# Paired mutations in a nanobody against predicted RNA binding protein YcfA

The target was the predicted RNA binding protein YcfA.

Target sequence: MSGAHPPLTCKEVKQILKNLGFELRPRKSTSHEQWAKINGSILYKVTVDCPKSPFSQDLISSMAKQAGVSKKEFYAALD

Starting nanobody, numbered sequentially along the chain: DVQLQASGGGSVQAGGSLRLSCVASQNILSFLYMGWYRQVPGSQRERVALINSVNTNYAGSVEGRFTISRDNAKNSIYLQMNNLKPEDSAVYYCRAVSSEKYWGQGTQVTVSS

Structure prediction before any mutation:
């Protein structure tokens, strides 16, 4: 079903996270990337598992929650 | 409904400076981020600069010459453009993102050699 919430690629998710102020942390594994943002005293961490892209709605919802935004906001942050 | 009003464009010679302003109709802290984009006729809009709650980002072609900033009290963001080059000539657009994407009207920047 096409609409406002299509599957996202790994490249698209990384662009969203950069726009929201996240930075890629030093790698601890080759398949999982950890993105972090410190906003005041609050630390957000988002795990991005690029081999699972294009990401399902469940994975996108999980990443948005980890990023501290709604799914709608997550999608809006894609350039 | 969100309105973004961009201003400050004009004509300058290469090496000159301009400062663009964008005033939002609501509290800019409610946005996830704001930014400046530019478009030359026949091309897609390209990102110039972005400001979010923690950092700023710039296109490589403008880094070191342009500075994005914001003034929360005035609900405004700015783009200070120094050492302007003819290739910087474009219509500049203000953008704001929350759960929706908003664009302002463009302001023309023309840099003559």
């Amino acid at each position: 079903m096409s609409g406002a919430h299509p599957p996202l690629t790994c490249k698209e998710v990384k662009q969203i996270l950069k726009n929201l102020g996240f930075e890629l942390r030093p790698r601890k594994s080759t398949s999982h990337e950890q993105w972090a943002k410190i906003n005041g005293s609050i630390l957000y961490k988002v795990t991005v598992d690029c081999p699972k892209s294009p990401f399902s709605q469940d994975l996108i919802s999980s990443m948005a929650k980890q990023a501290g935004v709604s799914k709608k906001e997550f999608y809006a942050a894609l350039d | 409904d969100v309105q973004l009003q961009a201003s400050g464009g004009g004509s300058v010679q290469a090496g000159g400076s301009l400062r663009l302003s964008c005033v939002a109709s609501q509290n800019i802290l409610s946005f996830l981020y704001m930014g400046w984009y530019r478009q030359v006729p026949g091309s897609q809009r390209e990102r110039v600069a972005l400001i979010n709650s923690v950092n700023t980002n710039y296109a490589g072609s403008v880094e070191g010459r342009f500075t994005i900033s914001r003034d929360n009290a005035k609900n405004s963001i700015y783009l200070q453009m120094n050492n302007l080059k003819p290739e910087d000539s474009a219509v500049y657009y203000c953008r704001a993102v929350s759960s929706e994407k908003y664009w302002g009207q463009g302001t023309q920047v023309t840099v003559s050699s």

Every structure and every change in binding reported here was computed by a model from predicted interfaces; nothing was measured.

## 1. S53F and E100D

The first variant paired S53F in CDR2 with E100D in CDR3. In the starting design, S53 made only slight contact with the target's N39, while E100 formed a salt bridge with the target's K72. Taken together, the two mutations appeared to favor binding in the model, and both were carried forward. D100 kept the salt bridge with K72 on a shorter side chain, and F53 settled against no target residue. The contacts therefore do not explain the gain, and it cannot be assigned to either mutation.

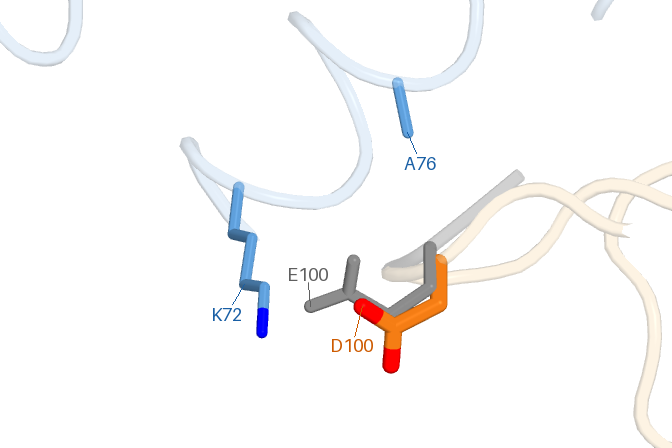
E100D in close-up, with the old side chain in gray, the new one in orange and target residues K72 and A76 in blue. The close-ups each come from a single predicted structure, whose polar contacts are dashed; the discussion ignores those that don't recur across predictions.

## 2. S98G and D100S

Both mutations fell in CDR3. S98 lightly touched the target's E73 and A76, and D100 held the salt bridge with K72. Affinity for the target after S98G and D100S: reduced, by the model's estimate, so neither was kept. G98 retained the same light contacts, but S100 only grazed K72. Serine carries no charge to pair with the lysine, which may account for part of the loss.

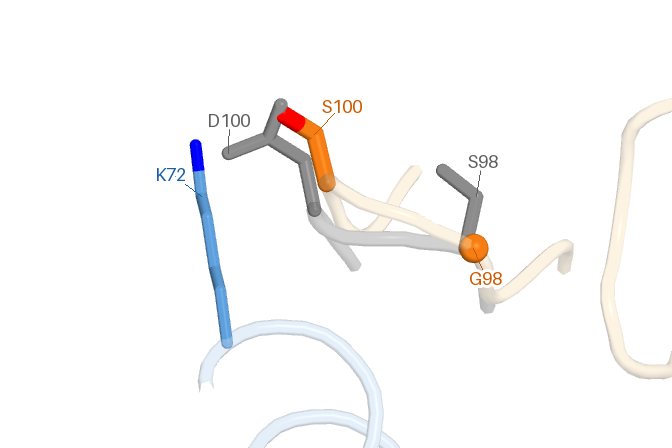
S98G and D100S, shown with target residue K72.

## 3. L32N and S98R

L32, in CDR1, packed against the target's L20 and E73. S98 lay in CDR3, in light contact with E73 and A76. When L32N and S98R were introduced into the best design so far, predicted binding was severely weakened, and the design stayed as it was. The model no longer placed the interface with confidence, so no new contacts can be described. One plausible factor is that asparagine is polar where leucine had offered a greasy surface to L20.

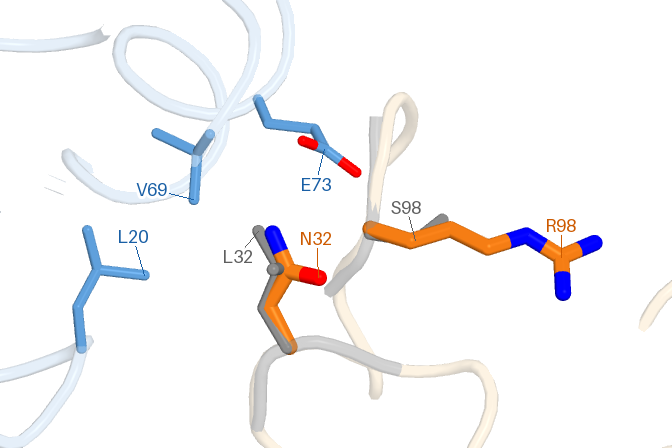
L32N and S98R, laid onto the earlier design's pose, with target residues L20, V69 and E73.

## 4. L32N and S99N

L32N was tested again, this time with S99N in CDR3. L32 packed on the target's L20 and E73, and S99 packed on K72. Here the pair lowered predicted binding sharply, and neither mutation was retained. The modelled placement was again too uncertain to read contacts from it. The loss of leucine's nonpolar surface beside L20 remains a reasonable suspect, although this pairing alone does not separate it from the change at position 99.

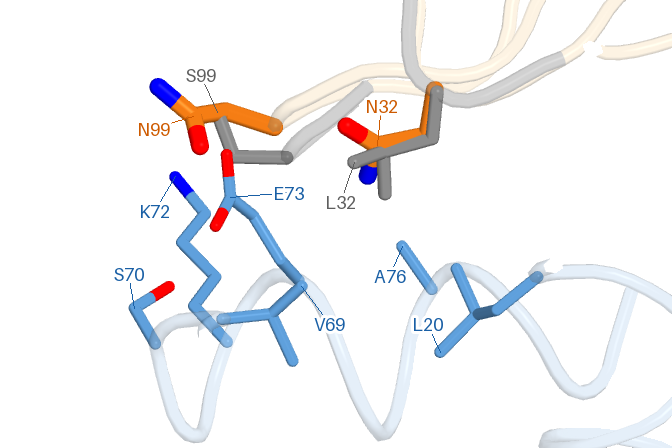
L32N and S99N, laid onto the earlier design's pose, with target residues including L20, K72 and E73.

## 5. N55Y and D100G

N55, in CDR2, sat at the edge of the interface, lightly touching the target's G21 and E23. D100, in CDR3, formed the salt bridge with K72. N55Y with D100G was expected to weaken binding by a large margin, and the best design so far was left unchanged. No reliable arrangement of the new side chains emerged. Glycine has no side chain with which to pair with K72, a likely contributor, but the effect of the bulkier tyrosine could not be separated from it.

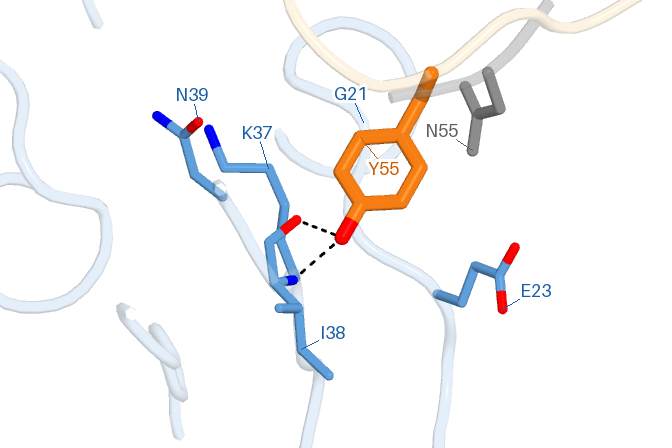
N55Y, with target residues G21, E23, K37, I38 and N39.

## 6. Y33A and D100N

Y33, in CDR1, packed on the target's N19, A77 and D79 and hydrogen-bonded to D79 and to the backbone of A77. D100 paired with K72. Taken together, Y33A and D100N appeared to disfavor binding strongly in the model, and both were dropped. A33 kept only a trace of contact with N19, and N100 merely brushed K72. R95 also lost its salt bridge with D79, while new hydrogen bonds from R47 to Q15, N55 to E23 and R95 to the backbone of A76 did not compensate. The small alanine probably left much of the tyrosine's contact surface unfilled.

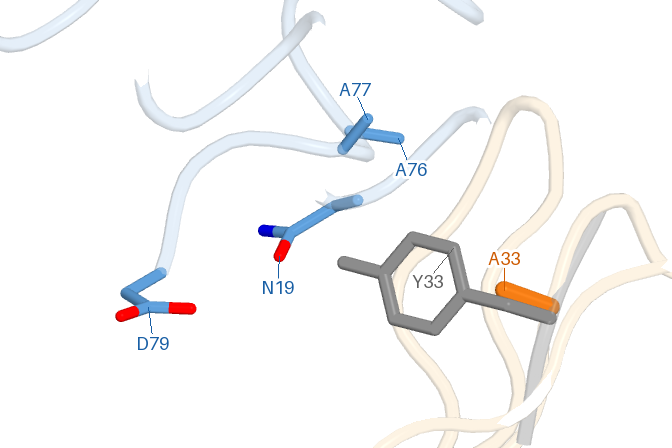
Y33A, with target residues N19, A76, A77 and D79.

## 7. Y33I and S98H

The same tyrosine, with its packing on N19, A77 and D79 and its two hydrogen bonds, was replaced by isoleucine. In CDR3, S98, which lightly touched E73 and A76, became histidine. Affinity for the target after Y33I and S98H: greatly reduced, according to the model, and the pair was not adopted. I33 still packed on N19 and A77 and added L20, but lost contact with D79; H98 touched the same residues as before. Nonpolar character alone thus seemed insufficient at position 33, perhaps because isoleucine lacks an aromatic ring.

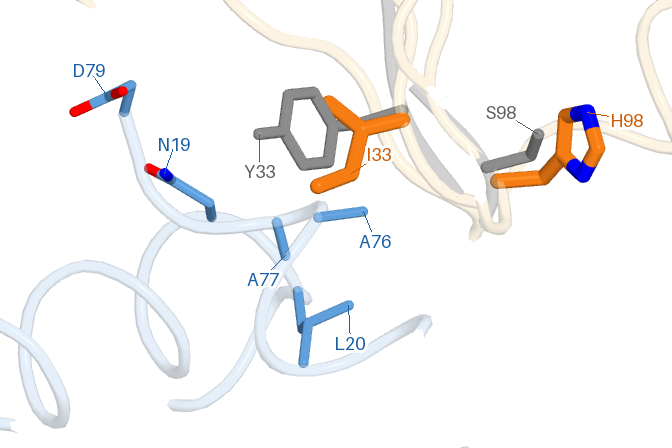
Y33I and S98H, with target residues N19, L20, A76, A77 and D79.

## 8. S98V and S99D

These neighboring CDR3 serines lay over one helix of the target: S98 in light contact with E73 and A76, S99 packed on K72. When S98V and S99D were introduced into the best design so far, predicted binding fell heavily, and the serines stayed. No dependable contacts could be assigned to V98 or D99. An aspartate might have been expected to suit K72, so attraction to that lysine was evidently not enough; repulsion from nearby E73 is one possible reason.

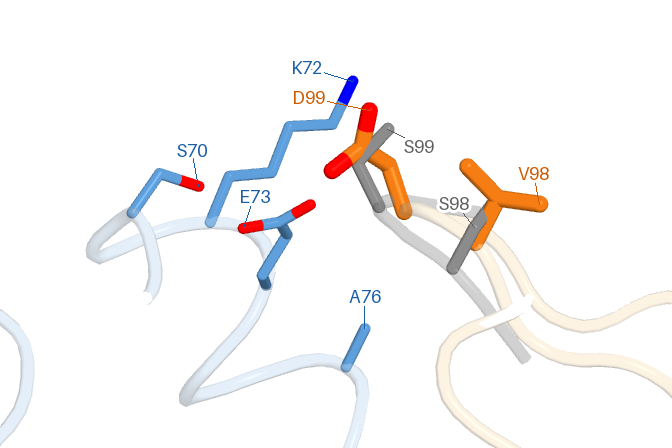
S98V and S99D, laid onto the earlier design's pose, with target residues S70, K72, E73 and A76.

## 9. Y33F and S99N

Y33F removed only the hydroxyl from the CDR1 tyrosine, which packed on N19, A77 and D79 and hydrogen-bonded to D79 and the backbone of A77. S99N altered the CDR3 serine packed on K72. Here the pair kept predicted binding steady, so the best design so far was not replaced. F33 preserved all the packing but neither hydrogen bond. N99 packed on K72 and E73 and hydrogen-bonded to S70, and the binder's V97 gained packing on D79. The aromatic ring probably matters more at position 33 than the hydroxyl does.

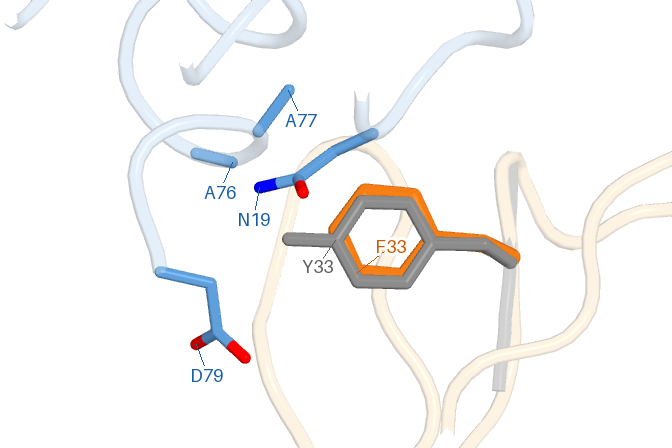
Y33F, with target residues N19, A76, A77 and D79.

## 10. R95H and V97R

Both residues belonged to CDR3. R95 formed a salt bridge with the target's D79, and V97 packed on A76. R95H with V97R was expected to weaken binding substantially, and neither change was carried forward. The model gave no trustworthy pose for the new side chains. V97R placed a long, charged side chain where a small nonpolar one had met an alanine, which is a likely source of trouble; the replacement of R95 may have added to it.

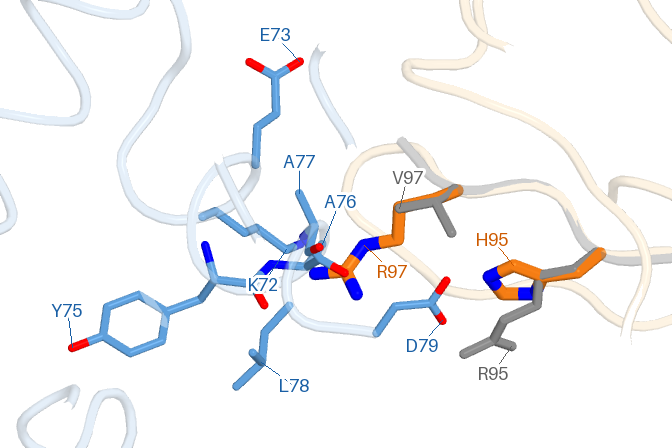
R95H and V97R, laid onto the earlier design's pose, with target residues including A76 and D79.

## 11. L32I and K101V

L32 packed on the target's L20 and E73 from CDR1, and K101 packed on A76 from CDR3. Taken together, L32I and K101V appeared to disfavor binding, with a large predicted loss, and the original residues remained. The interface could not be modelled with confidence. Isoleucine is as nonpolar as leucine, so polarity cannot explain any part it played; its different branching may fit less well. K101V also removed a positive charge, and the two effects remain entangled.

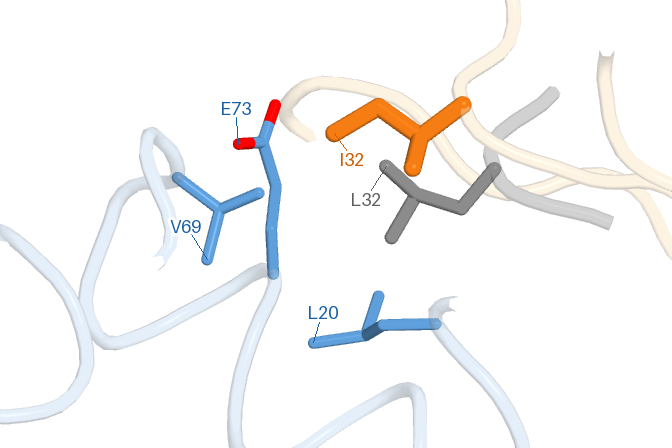
L32I, with target residues L20, V69 and E73.

## 12. N55Y and S99D

N55Y returned with a different partner. N55 lightly touched the target's G21 and E23 from CDR2, while S99 packed on K72 from CDR3. Affinity for the target after N55Y and S99D: greatly reduced in the model's view, so the design carried forward was unchanged. No contacts could be read with confidence for either new residue. Aspartate beside the acidic E73 may again have been unfavorable, but tyrosine at position 55 could equally have contributed.

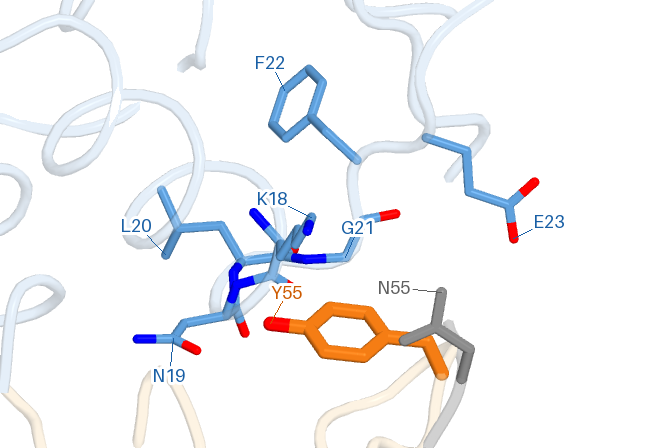
N55Y, laid onto the earlier design's pose, with target residues including K18, N19, G21 and E23.

## 13. L32F and Y33N

Two adjacent CDR1 residues changed. L32 packed on L20 and E73; Y33 packed on N19, A77 and D79 and hydrogen-bonded to D79 and the backbone of A77. When L32F and Y33N were introduced into the best design so far, predicted binding was badly weakened, and both were set aside. The resulting pose was too uncertain to interpret. Asparagine lacks the aromatic surface of tyrosine, a likely part of the problem, while the larger ring at position 32 may also have fitted poorly.

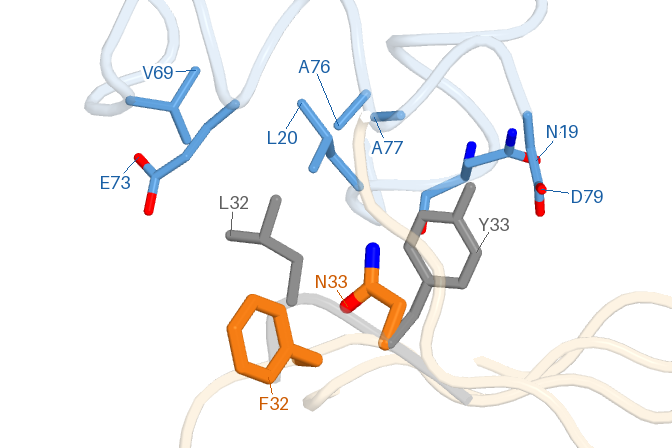
L32F and Y33N, laid onto the earlier design's pose, with target residues including N19, L20, E73, A77 and D79.

## 14. L32H and Y33T

The same CDR1 pair was altered again, replacing the leucine that packed on L20 and E73 and the tyrosine that contacted N19, A77 and D79. Here L32H with Y33T lowered predicted binding by a wide margin, and the best design so far kept L32 and Y33. As in the preceding variant, no firm contacts emerged. Threonine is much smaller than tyrosine and has no ring, so lost packing is a reasonable inference, though the separate effect of histidine is unknown.

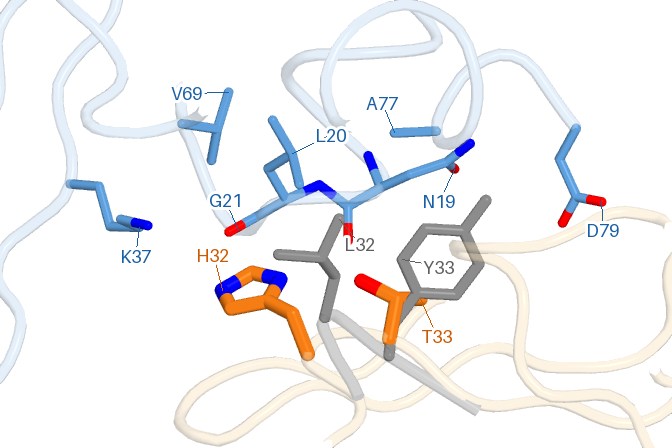
L32H and Y33T, laid onto the earlier design's pose, with target residues including N19, L20, A77 and D79.

## 15. F53S and V97I

F53S reversed the earlier CDR2 change at a residue with no steady target contact. V97I enlarged the CDR3 valine packed on A76. F53S with V97I was expected to weaken binding, and F53 and V97 were retained. S53 regained its light touch on N39, and I97 packed on both A76 and D79. Y33, however, lost its packing and hydrogen bond to D79, and R47 exchanged its salt bridge with D79 for a hydrogen bond to that residue's backbone. The extra bulk of isoleucine may have disturbed contacts around D79, but F53S was not tested alone.

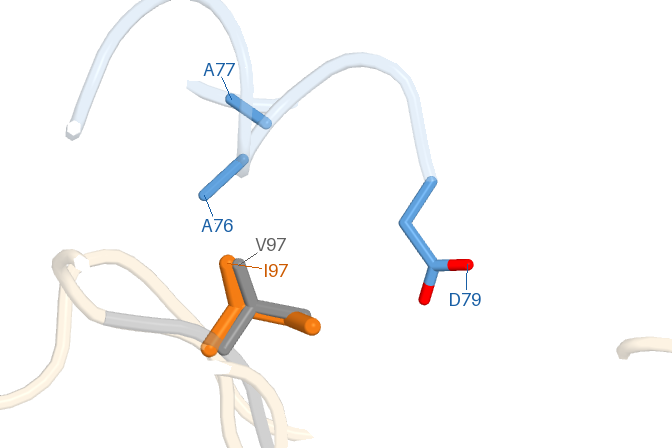
V97I, with target residues A76, A77 and D79.

## 16. Y33F and S99V

Y33F was combined with S99V. Y33 packed on N19, A77 and D79 and hydrogen-bonded to D79 and the backbone of A77; S99 packed on K72. Taken together, the mutations appeared to favor binding in the model, and both entered the best design so far. F33 kept the packing without the hydrogen bonds, and V99 packed on K72 and E73. V97 gained packing on D79, while K101 gained a salt bridge with D79 and a hydrogen bond to the backbone of A76. D100 lost its salt bridge with K72, so that bridge was not indispensable. Because Y33F with S99N had been neutral in the same background, the comparison favors valine over asparagine at position 99, plausibly for its nonpolar surface.

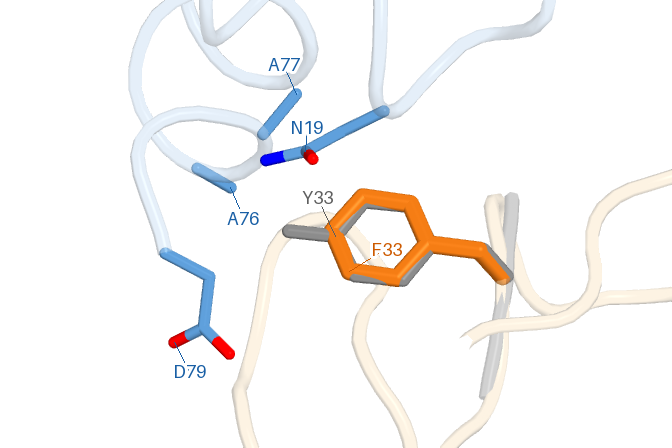
Y33F, with target residues N19, A76, A77 and D79.

## 17. N52D and K101W

N52, in CDR2, hydrogen-bonded to the backbone of the target's N19 and packed on L20. K101, in CDR3, packed on A76, hydrogen-bonded to its backbone and formed a salt bridge with D79. Affinity for the target after N52D and K101W: greatly reduced, on the model's estimate, and neither mutation was kept. The new side chains had no confident placement. Tryptophan cannot supply the positive charge that paired with D79, which probably contributed, but N52D may have done harm as well.

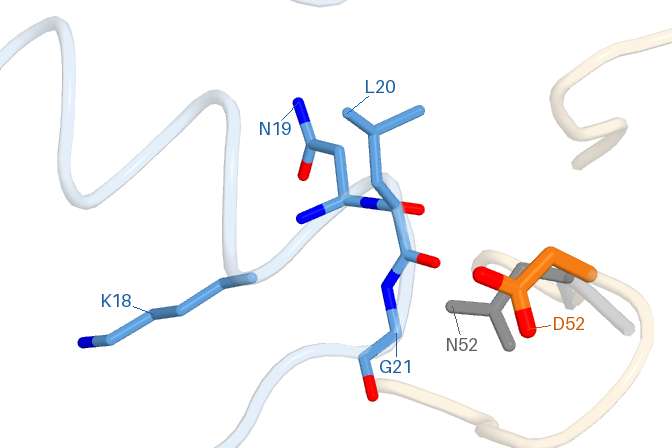
N52D, laid onto the earlier design's pose, with target residues K18, N19, L20 and G21.

## 18. N55R and N57Q

Both mutations lay at the CDR2 edge, where N55 lightly touched G21 and E23 and N57 lightly touched K18. When N55R and N57Q were introduced into the best design so far, predicted binding was left essentially unchanged, and they were not carried forward. R55 formed a salt bridge with E23, packed on E23 and G21, and hydrogen-bonded to the backbone of G21. Q57 hydrogen-bonded to the backbone of K18. N52 lost its packing on L20, which may have offset some of the new contacts.

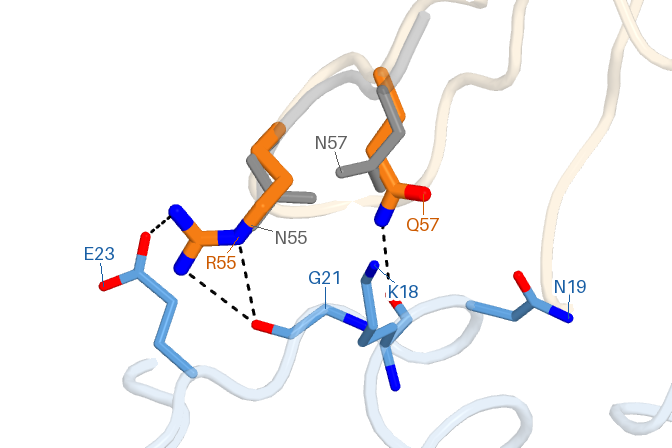
N55R and N57Q, with target residues K18, N19, G21 and E23.

## 19. N52D and N57D

N52 again contributed its hydrogen bond to the backbone of N19 and its packing on L20, and N57 its light contact with K18. Here N52D with N57D lowered predicted binding drastically, and both asparagines remained. No reliable contacts could be recovered. Each mutation exchanged a neutral side chain for a negatively charged one; a charge at position 52 may disrupt the contact with N19, although the effect of N57D was not isolated.

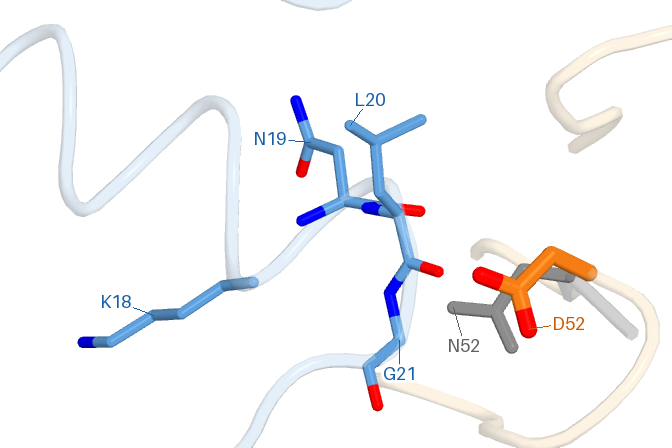
N52D, laid onto the earlier design's pose, with target residues K18, N19, L20 and G21.

## Final design

The overall best design was the one that combined S53F and E100D with Y33F and S99V. Its binding was predicted to be far better than that of the starting nanobody, and its modelled interface was confident.

Final nanobody sequence: DVQLQASGGGSVQAGGSLRLSCVASQNILSFLFMGWYRQVPGSQRERVALINFVNTNYAGSVEGRFTISRDNAKNSIYLQMNNLKPEDSAVYYCRAVSVDKYWGQGTQVTVSS

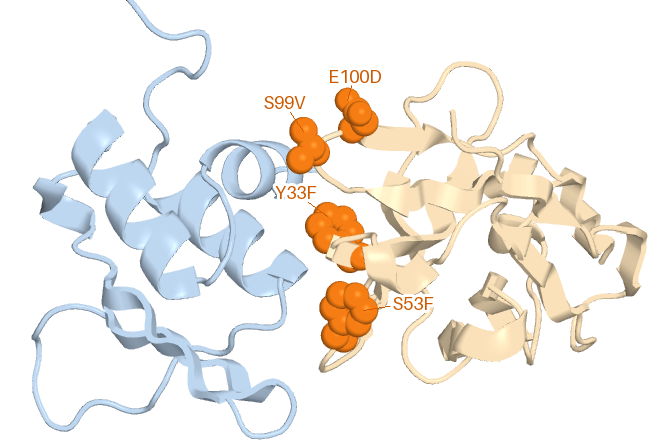
The whole final complex, with the target in pale blue, the binder in pale orange and the side chains that differ from the start as orange spheres.

## What this target wants from a binder

The predictions favor an aromatic side chain at position 33, packed on the target's N19, A77 and D79. Phenylalanine served without tyrosine's hydrogen bonds, whereas alanine, isoleucine, asparagine and threonine all appeared in much weaker pairs. Leucine is the safest choice at position 32, against L20 and E73: asparagine, isoleucine, phenylalanine and histidine each accompanied a large predicted loss, though always with a second mutation.

In CDR3, a small nonpolar residue at position 97 suits A76, and valine at position 99 suits K72 and E73. Aspartate at 99 is best avoided, as both pairs containing it fared far worse. Positive side chains at 95 and 101 are favored for their salt bridges with D79, but their replacements were never tested alone. At position 100, aspartate is the preferred choice so far, even though its bridge to K72 was absent from the final interface. Changes at 98 never helped, but each came with another mutation.

In CDR2, a neutral asparagine at position 52 is favored for its hydrogen bond to the backbone of N19, and aspartate there is a poor prospect. Phenylalanine at 53 accompanied a gain, and its removal a loss, without a contact to explain either. At the CDR2 edge, new contacts from positions 55 and 57 brought no predicted benefit, a reminder that more contacts need not mean stronger binding.